Interviewer: What is the starting design, and how does it sit?

Designer: It is an antibody Fv directed at a head-tail connector protein from Veillonella.

Target: MAVVELEKIKNFLRIDEDLTEDDDLIMSLTEAAQTIIEQMTGRTYDNSQLFTLAIMQLVGHWYENRSIYTTKTNIHDMPLSVQAIINHLGVNAGQAKGDVND

Starting Fv: VH: EVQLVESGGGVVQPGGSLRLSCAASGFTISSDRTHWVRQAPGKGLEWVSVITRIFGKTYYADSVKGRFSISRDDSKNSLYLQMNSLRTEDTALYYCAKTEILMHGGEFIFNNNLAVWGQGTTVTVSS VL: QSVLTQPPSASGTPGQRVTISCSGSSSKIGEYDVNWYQQLPGTAPKLLIYSDDYRPSGVPDRFSGSKSGTSASLAISGLQSEDEADYYCAADESSFTVVFGGGTKLTVL

Modelled complex:
Amino acid sequence: MAVVELEKIKNFLRIDEDLTEDDDLIMSLTEAAQTIIEQMTGRTYDNSQLFTLAIMQLVGHWYENRSIYTTKTNIHDMPLSVQAIINHLGVNAGQAKGDVND
Amino acid sequence: EVQLVESGGGVVQPGGSLRLSCAASGFTISSDRTHWVRQAPGKGLEWVSVITRIFGKTYYADSVKGRFSISRDDSKNSLYLQMNSLRTEDTALYYCAKTEILMHGGEFIFNNNLAVWGQGTTVTVSS
Amino acid sequence: QSVLTQPPSASGTPGQRVTISCSGSSSKIGEYDVNWYQQLPGTAPKLLIYSDDYRPSGVPDRFSGSKSGTSASLAISGLQSEDEADYYCAADESSFTVVFGGGTKLTVL
């Protein structure tokens, strides 16, 4: 199973590795981001650079716009770059499965 | 159909060990967070443990810390609870449950809502 | 660890409105969403209300949730005999961990 490493997410957020106060929050946001993108695209995370970027950008967006704890988000508040990646991954998922209309 | 089915309950003596299983069907066990929740006879619900979806981090209630171990086997689509050093107060019906990312209007909700539950497996710890 | 307090029992007659309270010993109620579970006799719990006041598909609209300050409430309007059950509030203790209230036994007279 492909996994985005917590240290990679923290580097993206510019958080020192020894500052662990928000680790559980960041892990929760990462899990939500990956799950939501998988649901919207029909793709399973595969360590691709594009998919990884979408996860990190969505986590960064939520982390910067959070109150103390974040457990919900509006779909229309996603960054345009994330929306573009989601659209790209969804189109290619359909094409990658091929045509089985025999 | 999404289902969780617990098994492995039984009668053990204090100090003994038991391993509970929870088989998932209709979904992949690693697609959401999965929890153990227990209910002593005639008592309320007590949260026991969780394993997180992506990072595989494990958390435990203080009452079971150091004695219980949660794990997940993706190849068998199953969740486990290894219970060691069992005590009479561990006697309970043990449920597995999973969270879901829920949608209401234009919002995604990703709190610890336990949206799917199994029927439970009974553990009795007695002399 | 946080404690969620519920009354141990509640009752009402068919057609009435009943409320069940859930209060925290800390600010966790105000910071985290509250979920409610219904447990019919001899059955597993069922998610009844999530994120303070949202209903899952299949839950009748006579069940409603609310939150104010450090207190949450479950209301049941148009009480029916099949509503006789145990009701639990729950809140996140942390991002991944959960605490349940002690439960409220609802009796329909």
């Amino acid at each position: 199973m492909a996994v985005v490493e917590l240290e990679k997410i923290k580097n993206f957020l510019r958080i020192d590795e020894d500052l662990t106060e928000d680790d559980d929050l960041i892990m929760s946001l990462t899990e939500a981001a990956q799950t939501i993108i998988e649901q919207m695209t029909g793709r399973t995370y595969d360590n691709s650079q594009l998919f990884t970027l979408a996860i990190m950008q969505l986590v960064g967006h939520w982390y910067e716009n959070r109150s103390i704890y974040t457990t919900k988000t509006n779909i229309h508040d996603m960054p345009l770059s994330v929306q573009a990646i989601i659209n790209h991954l969804g189109v290619n998922a359909g094409q990658a499965k091929g045509d089985v209309n025999d | 159909e999404v289902q969780l089915v617990e098994s492995g309950g039984g009668v053990v003596q204090p100090g003994g060990s038991l391993r509970l299983s929870c088989a998932a069907s209709g979904f992949t066990i690693s697609s959401d967070r999965t929890h153990w929740v227990r209910q002593a006879p005639g008592k309320g619900l007590e949260w026991v443990s969780v394993i997180t979806r992506i990072f595989g981090k494990t958390y435990y209630a203080d009452s079971v810390k150091g004695r219980f171990s949660i794990s997940r086997d993706d190849s068998k689509n199953s969740l486990y609870l290894q219970m060691n050093s069992l005590r009479t107060e561990d006697t309970a019906l043990y449920y597995c449950a999973k969270t879901e990312i829920l949608m209401h209007g234009g919002e995604f909700i990703f709190n610890n809502n336990l949206a799917v539950w199994g029927q439970g497996t009974t553990v009795t710890v007695s002399s | 660890q946080s404690v969620l307090t519920q009354p141990p029992s509640a009752s009402g007659t068919p057609g009435q409105r009943v409320t069940i309270s859930c209060s925290g010993s800390s600010s966790k109620i105000g910071e985290y969403d509250v979920n409610w579970y219904q447990q019919l006799p001899g059955t597993a719990p069922k998610l009844l209300i999530y994120s303070d006041d949202y209903r899952p598909s299949g839950v009748p609209d006579r069940f409603s949730g609310s939150k104010s300050g450090t207190s949450a409430s479950l209301a049941i309007s148009g009480l029916q005999s099949e509503d006789e059950a145990d009701y639990y509030c729950a809140a996140d203790e942390s991002s991944f961990t959960v605490v349940f209230g002690g439960g409220t036994k609802l009796t329909v007279l």

H: and L: mark the antibody's heavy and light chains, numbered sequentially along each; unprefixed residues are the target's. All structures and binding outcomes here come from prediction, not measurement.

CDR-H2 lies against the target helix around E31, where H:R53 hydrogen-bonds to T35 and forms a salt bridge with E38. CDR-H3 pairs backbones with the T71–I75 stretch, while H:F108 and H:F110 cover hydrophobic surface. The light chain reaches D24, S28, Y69 and T71.

Interviewer: What does H:F55Y/H:F110L do?

Designer: The modelled interface holds level. In CDR-H2, tyrosine trades L6 for V3 and hydrogen-bonds to the V4 backbone. In CDR-H3, leucine retains only A32 and T71, without the backbone bond. Gain and loss may cancel. The start remains the reference, our best design so far.

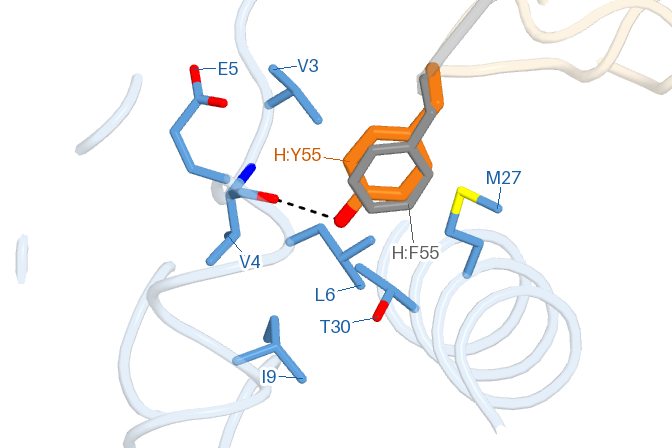
H:F55Y near V3, V4 and M27, with old side chains gray, new ones orange and target residues blue. The close-ups each come from a single predicted structure, whose polar contacts are dashed; the description keeps to bonds found in a majority of the models.

Interviewer: And H:R53N/H:F55A?

Designer: It underperforms badly in silico. Asparagine loses arginine's bonds to E31, T35 and E38, while alanine only grazes M27 and E31. Polar anchoring and hydrophobic cover disappear together, so neither mutation can be blamed alone.

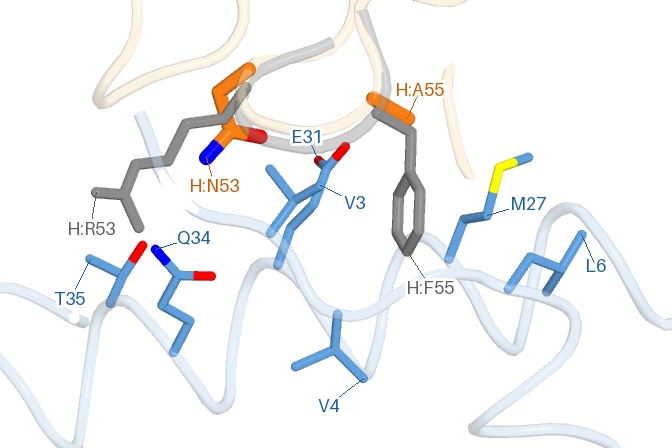
H:R53N/H:F55A near M27, E31 and T35.

Interviewer: What about H:G106D, in CDR-H3?

Designer: The calculation favors it, and it becomes the reference. Glycine offers only a backbone bond to I75. Aspartate keeps that, rests against I75 and H76, and hydrogen-bonds to H76. A carboxylate suits a neighboring histidine, which probably explains the gain.

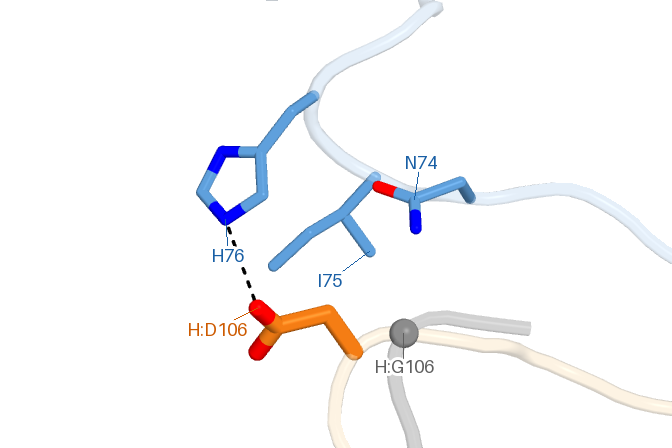
H:G106D beside I75 and H76.

Interviewer: How does H:I54F/H:K57I fare?

Designer: The modelled interface deteriorates sharply. Phenylalanine keeps isoleucine's contacts with V3, E31 and Q34 and adds M1; H:I57 touches M27 as lysine does. H:T52 loses its bond to E31. Crowding or the missing charge could matter, but the contacts hardly explain so large a drop.

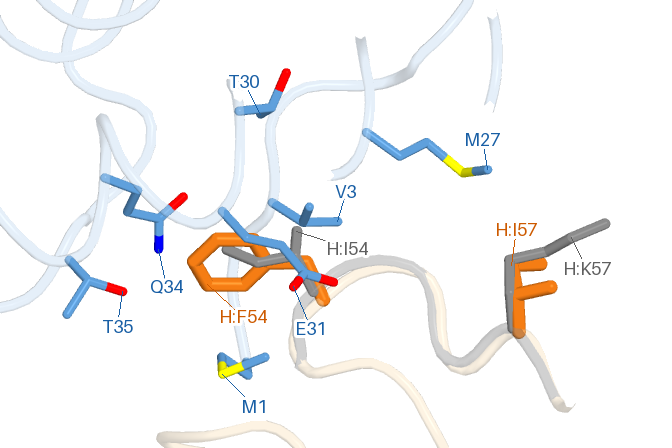
H:I54F/H:K57I near V3, M27 and E31.

Interviewer: What happens with H:T52S?

Designer: It is computed to be neutral, so threonine stays. Serine's hydroxyl preserves the hydrogen bond to E31, suggesting the methyl group contributes little.

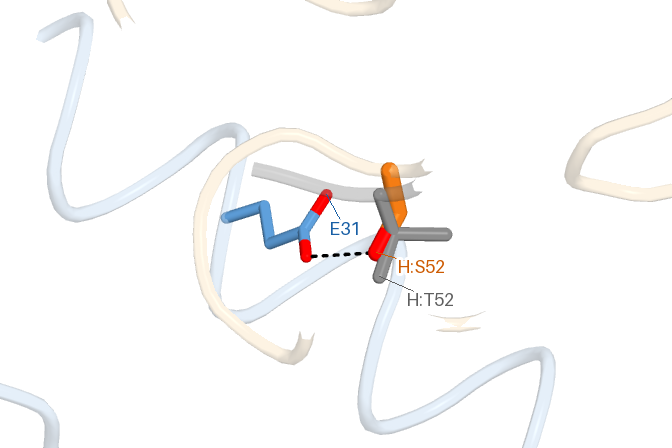
H:T52S beside E31.

Interviewer: And H:N111F, in CDR-H3?

Designer: This is expected to be a weaker binder. The ring keeps asparagine's T71 contact and reaches S28, but H:T52 and H:I54 lose their bonds to E31, and L:F96 leaves M27. The bulk may disturb neighboring loops.

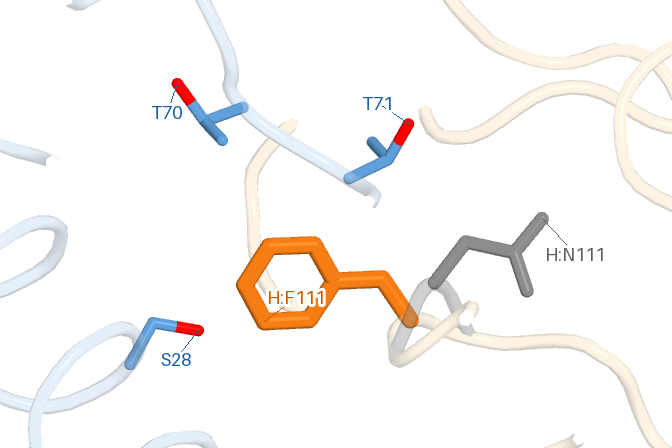
H:N111F between S28 and T71.

Interviewer: In CDR-L3, what does L:D92Y do?

Designer: The calculation disfavors it. Aspartate only brushes Y69 and T71; tyrosine brushes Y69 alone, and H:F110 loses touch with I36. Such slight direct contact suggests an indirect effect, perhaps on how CDR-H3 sits.

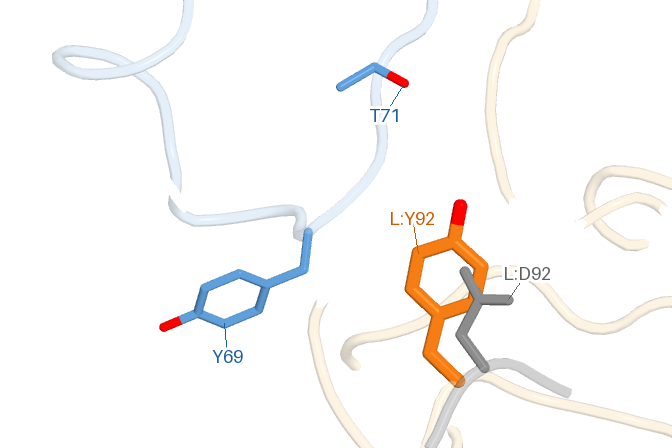
L:D92Y near Y69 and T71.

Interviewer: And nearby, L:S95L/L:F96E?

Designer: It ties with the reference in silico, although the pose shifts. Leucine meets S28 and Y69 where serine makes only glancing contact. Glutamate exchanges the ring's coverage of D24, M27 and S28 for a hydrogen bond to S28. D24 loses H:Y59 but gains a salt bridge from H:K57. These exchanges seem to balance, and the reference stands.

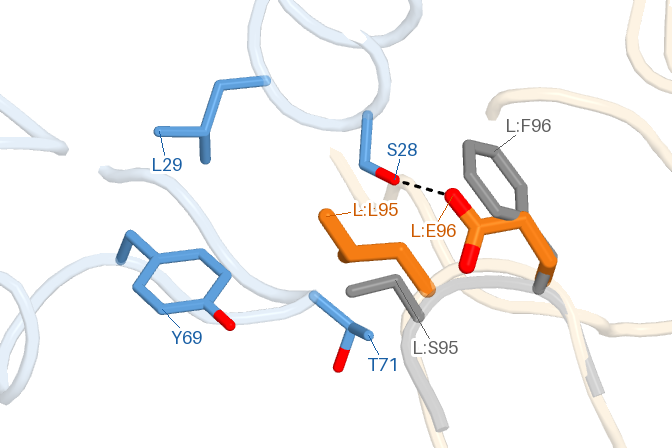
L:S95L/L:F96E near S28 and Y69, with the old binder overlaid on the new pose.

Interviewer: What about L:E31V/L:Y32W, in CDR-L1?

Designer: The calculation is indifferent. Valine settles against I68, which glutamate scarcely reaches, and tryptophan takes over tyrosine's Y69 contact. Extra hydrophobic surface here brings no evident benefit, so neither is kept.

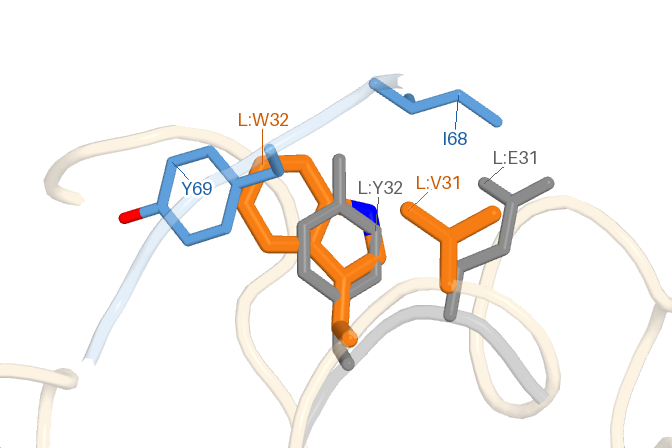
L:E31V/L:Y32W beside I68 and Y69.

Interviewer: How does L:D92A compare?

Designer: It is computed to be unfavorable. Alanine gives up the faint contacts with Y69 and T71, and H:F108 loses its packing against T73. Since both larger and smaller replacements underperform and alter CDR-H3 contacts, aspartate may help support that loop.

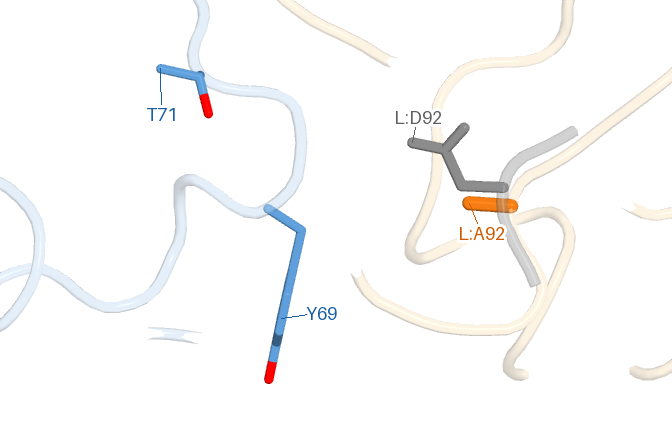
L:D92A near Y69 and T71.

Interviewer: What comes of H:F55L/H:F108L?

Designer: The pair underperforms in silico. H:L55 keeps M27 but loses L6, T30 and E31. H:L108 retains the T73 backbone bond but no longer reaches M40. H:T52 also releases E31. Leucine probably covers these surfaces less well than a ring, though the two effects cannot be separated.

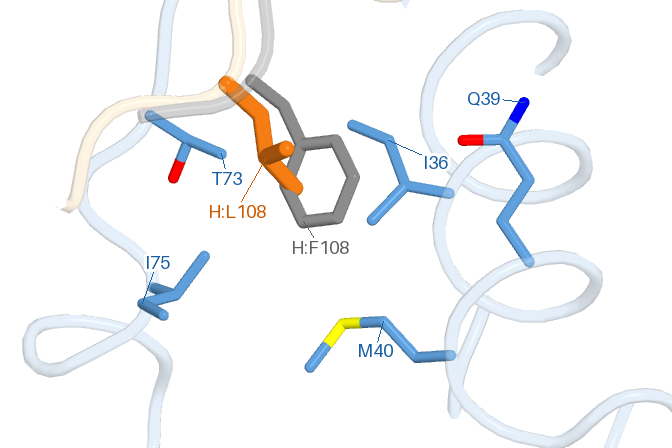
H:F108L near I36, M40 and T73.

Interviewer: And H:S30L/H:I54N?

Designer: Predicted binding is about the same, and the reference stays. In CDR-H1, leucine touches M1 as serine does. Asparagine keeps V3 and E31 and hydrogen-bonds to Q34, perhaps offsetting the lost bond between H:T52 and E31. H:54 apparently tolerates a compact polar residue.

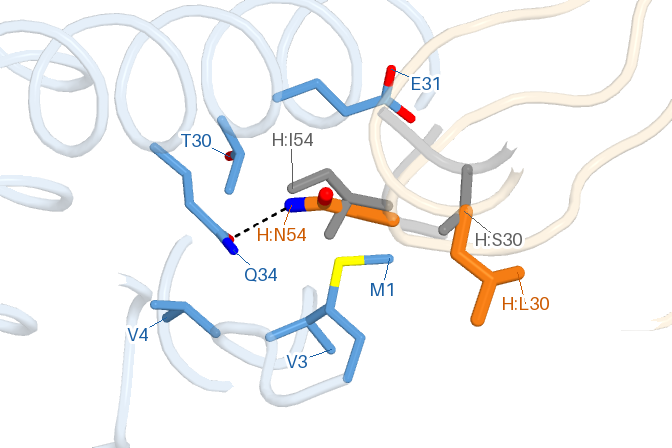
H:S30L/H:I54N near M1, E31 and Q34.

Interviewer: What does H:T52A/H:I101T do?

Designer: The modelled interface neither improves nor deteriorates, so neither is adopted. Alanine cannot hydrogen-bond to E31, and threonine in CDR-H3 keeps T35 but loses A32 and I36. New contacts, including a salt bridge from H:K57 to D24, may compensate.

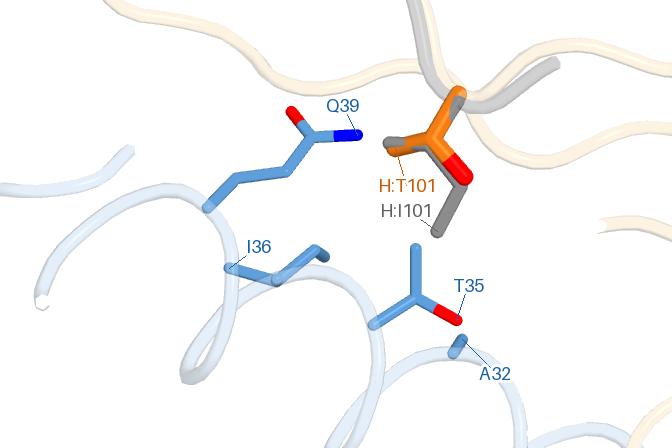
H:I101T near A32, T35 and I36.

Interviewer: How about H:S30N/H:I54L?

Designer: It outperforms the reference in silico and replaces it. Asparagine maintains the M1 contact. Leucine keeps isoleucine's partners and adds M1, while H:F55 gains V3 and a backbone bond to E31. Leucine's different branching may seat the loop better, but neither mutation is isolated.

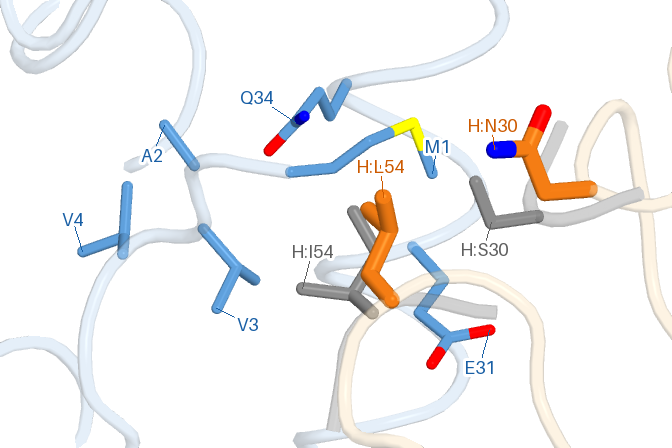
H:S30N/H:I54L near M1, V3 and E31.

Interviewer: And H:L54W?

Designer: It is expected to be a much weaker binder. The pose shifts: tryptophan leaves M1, V3 and Q34 for D24, M27 and S28, and H:N30 and H:R53 lose M1. The ring is probably too large for leucine's place, consistent with the poor showing of the phenylalanine-containing pair.

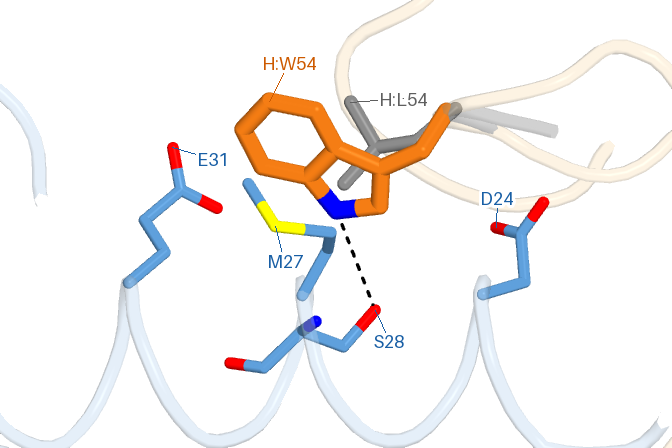
H:L54W near D24, M27 and S28, with the old binder overlaid on the new pose.

Interviewer: Which design comes out best?

Designer: The one carrying H:S30N/H:I54L/H:G106D. It far outperforms the start in silico, with a confidently predicted interface.

Final Fv: VH: EVQLVESGGGVVQPGGSLRLSCAASGFTINSDRTHWVRQAPGKGLEWVSVITRLFGKTYYADSVKGRFSISRDDSKNSLYLQMNSLRTEDTALYYCAKTEILMHGDEFIFNNNLAVWGQGTTVTVSS VL: QSVLTQPPSASGTPGQRVTISCSGSSSKIGEYDVNWYQQLPGTAPKLLIYSDDYRPSGVPDRFSGSKSGTSASLAISGLQSEDEADYYCAADESSFTVVFGGGTKLTVL

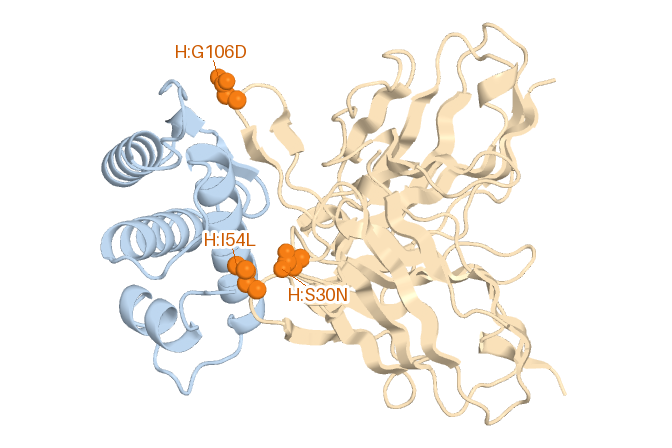
The final complex, target pale blue and binder pale orange, with changed side chains as orange spheres.

Interviewer: What does this target want from a binder?

Designer: The predictions favor a heavy chain gripping two regions. Around E31, they favor arginine at H:53 reaching T35 and E38, a medium-sized residue such as leucine at H:54, and an aromatic ring at H:55. Along T71–H76, they favor backbone pairing, aspartate at H:106 facing H76, and phenylalanine at H:108 reaching I36 and M40. Support for H:53, H:55 and H:108 comes only from paired mutations.

H:52, H:101, H:110 and the light-chain rim appear more tolerant. The calculations argue against large rings at H:54 or H:111, shrinking several anchors together, and replacing L:D92, however little it touches the target.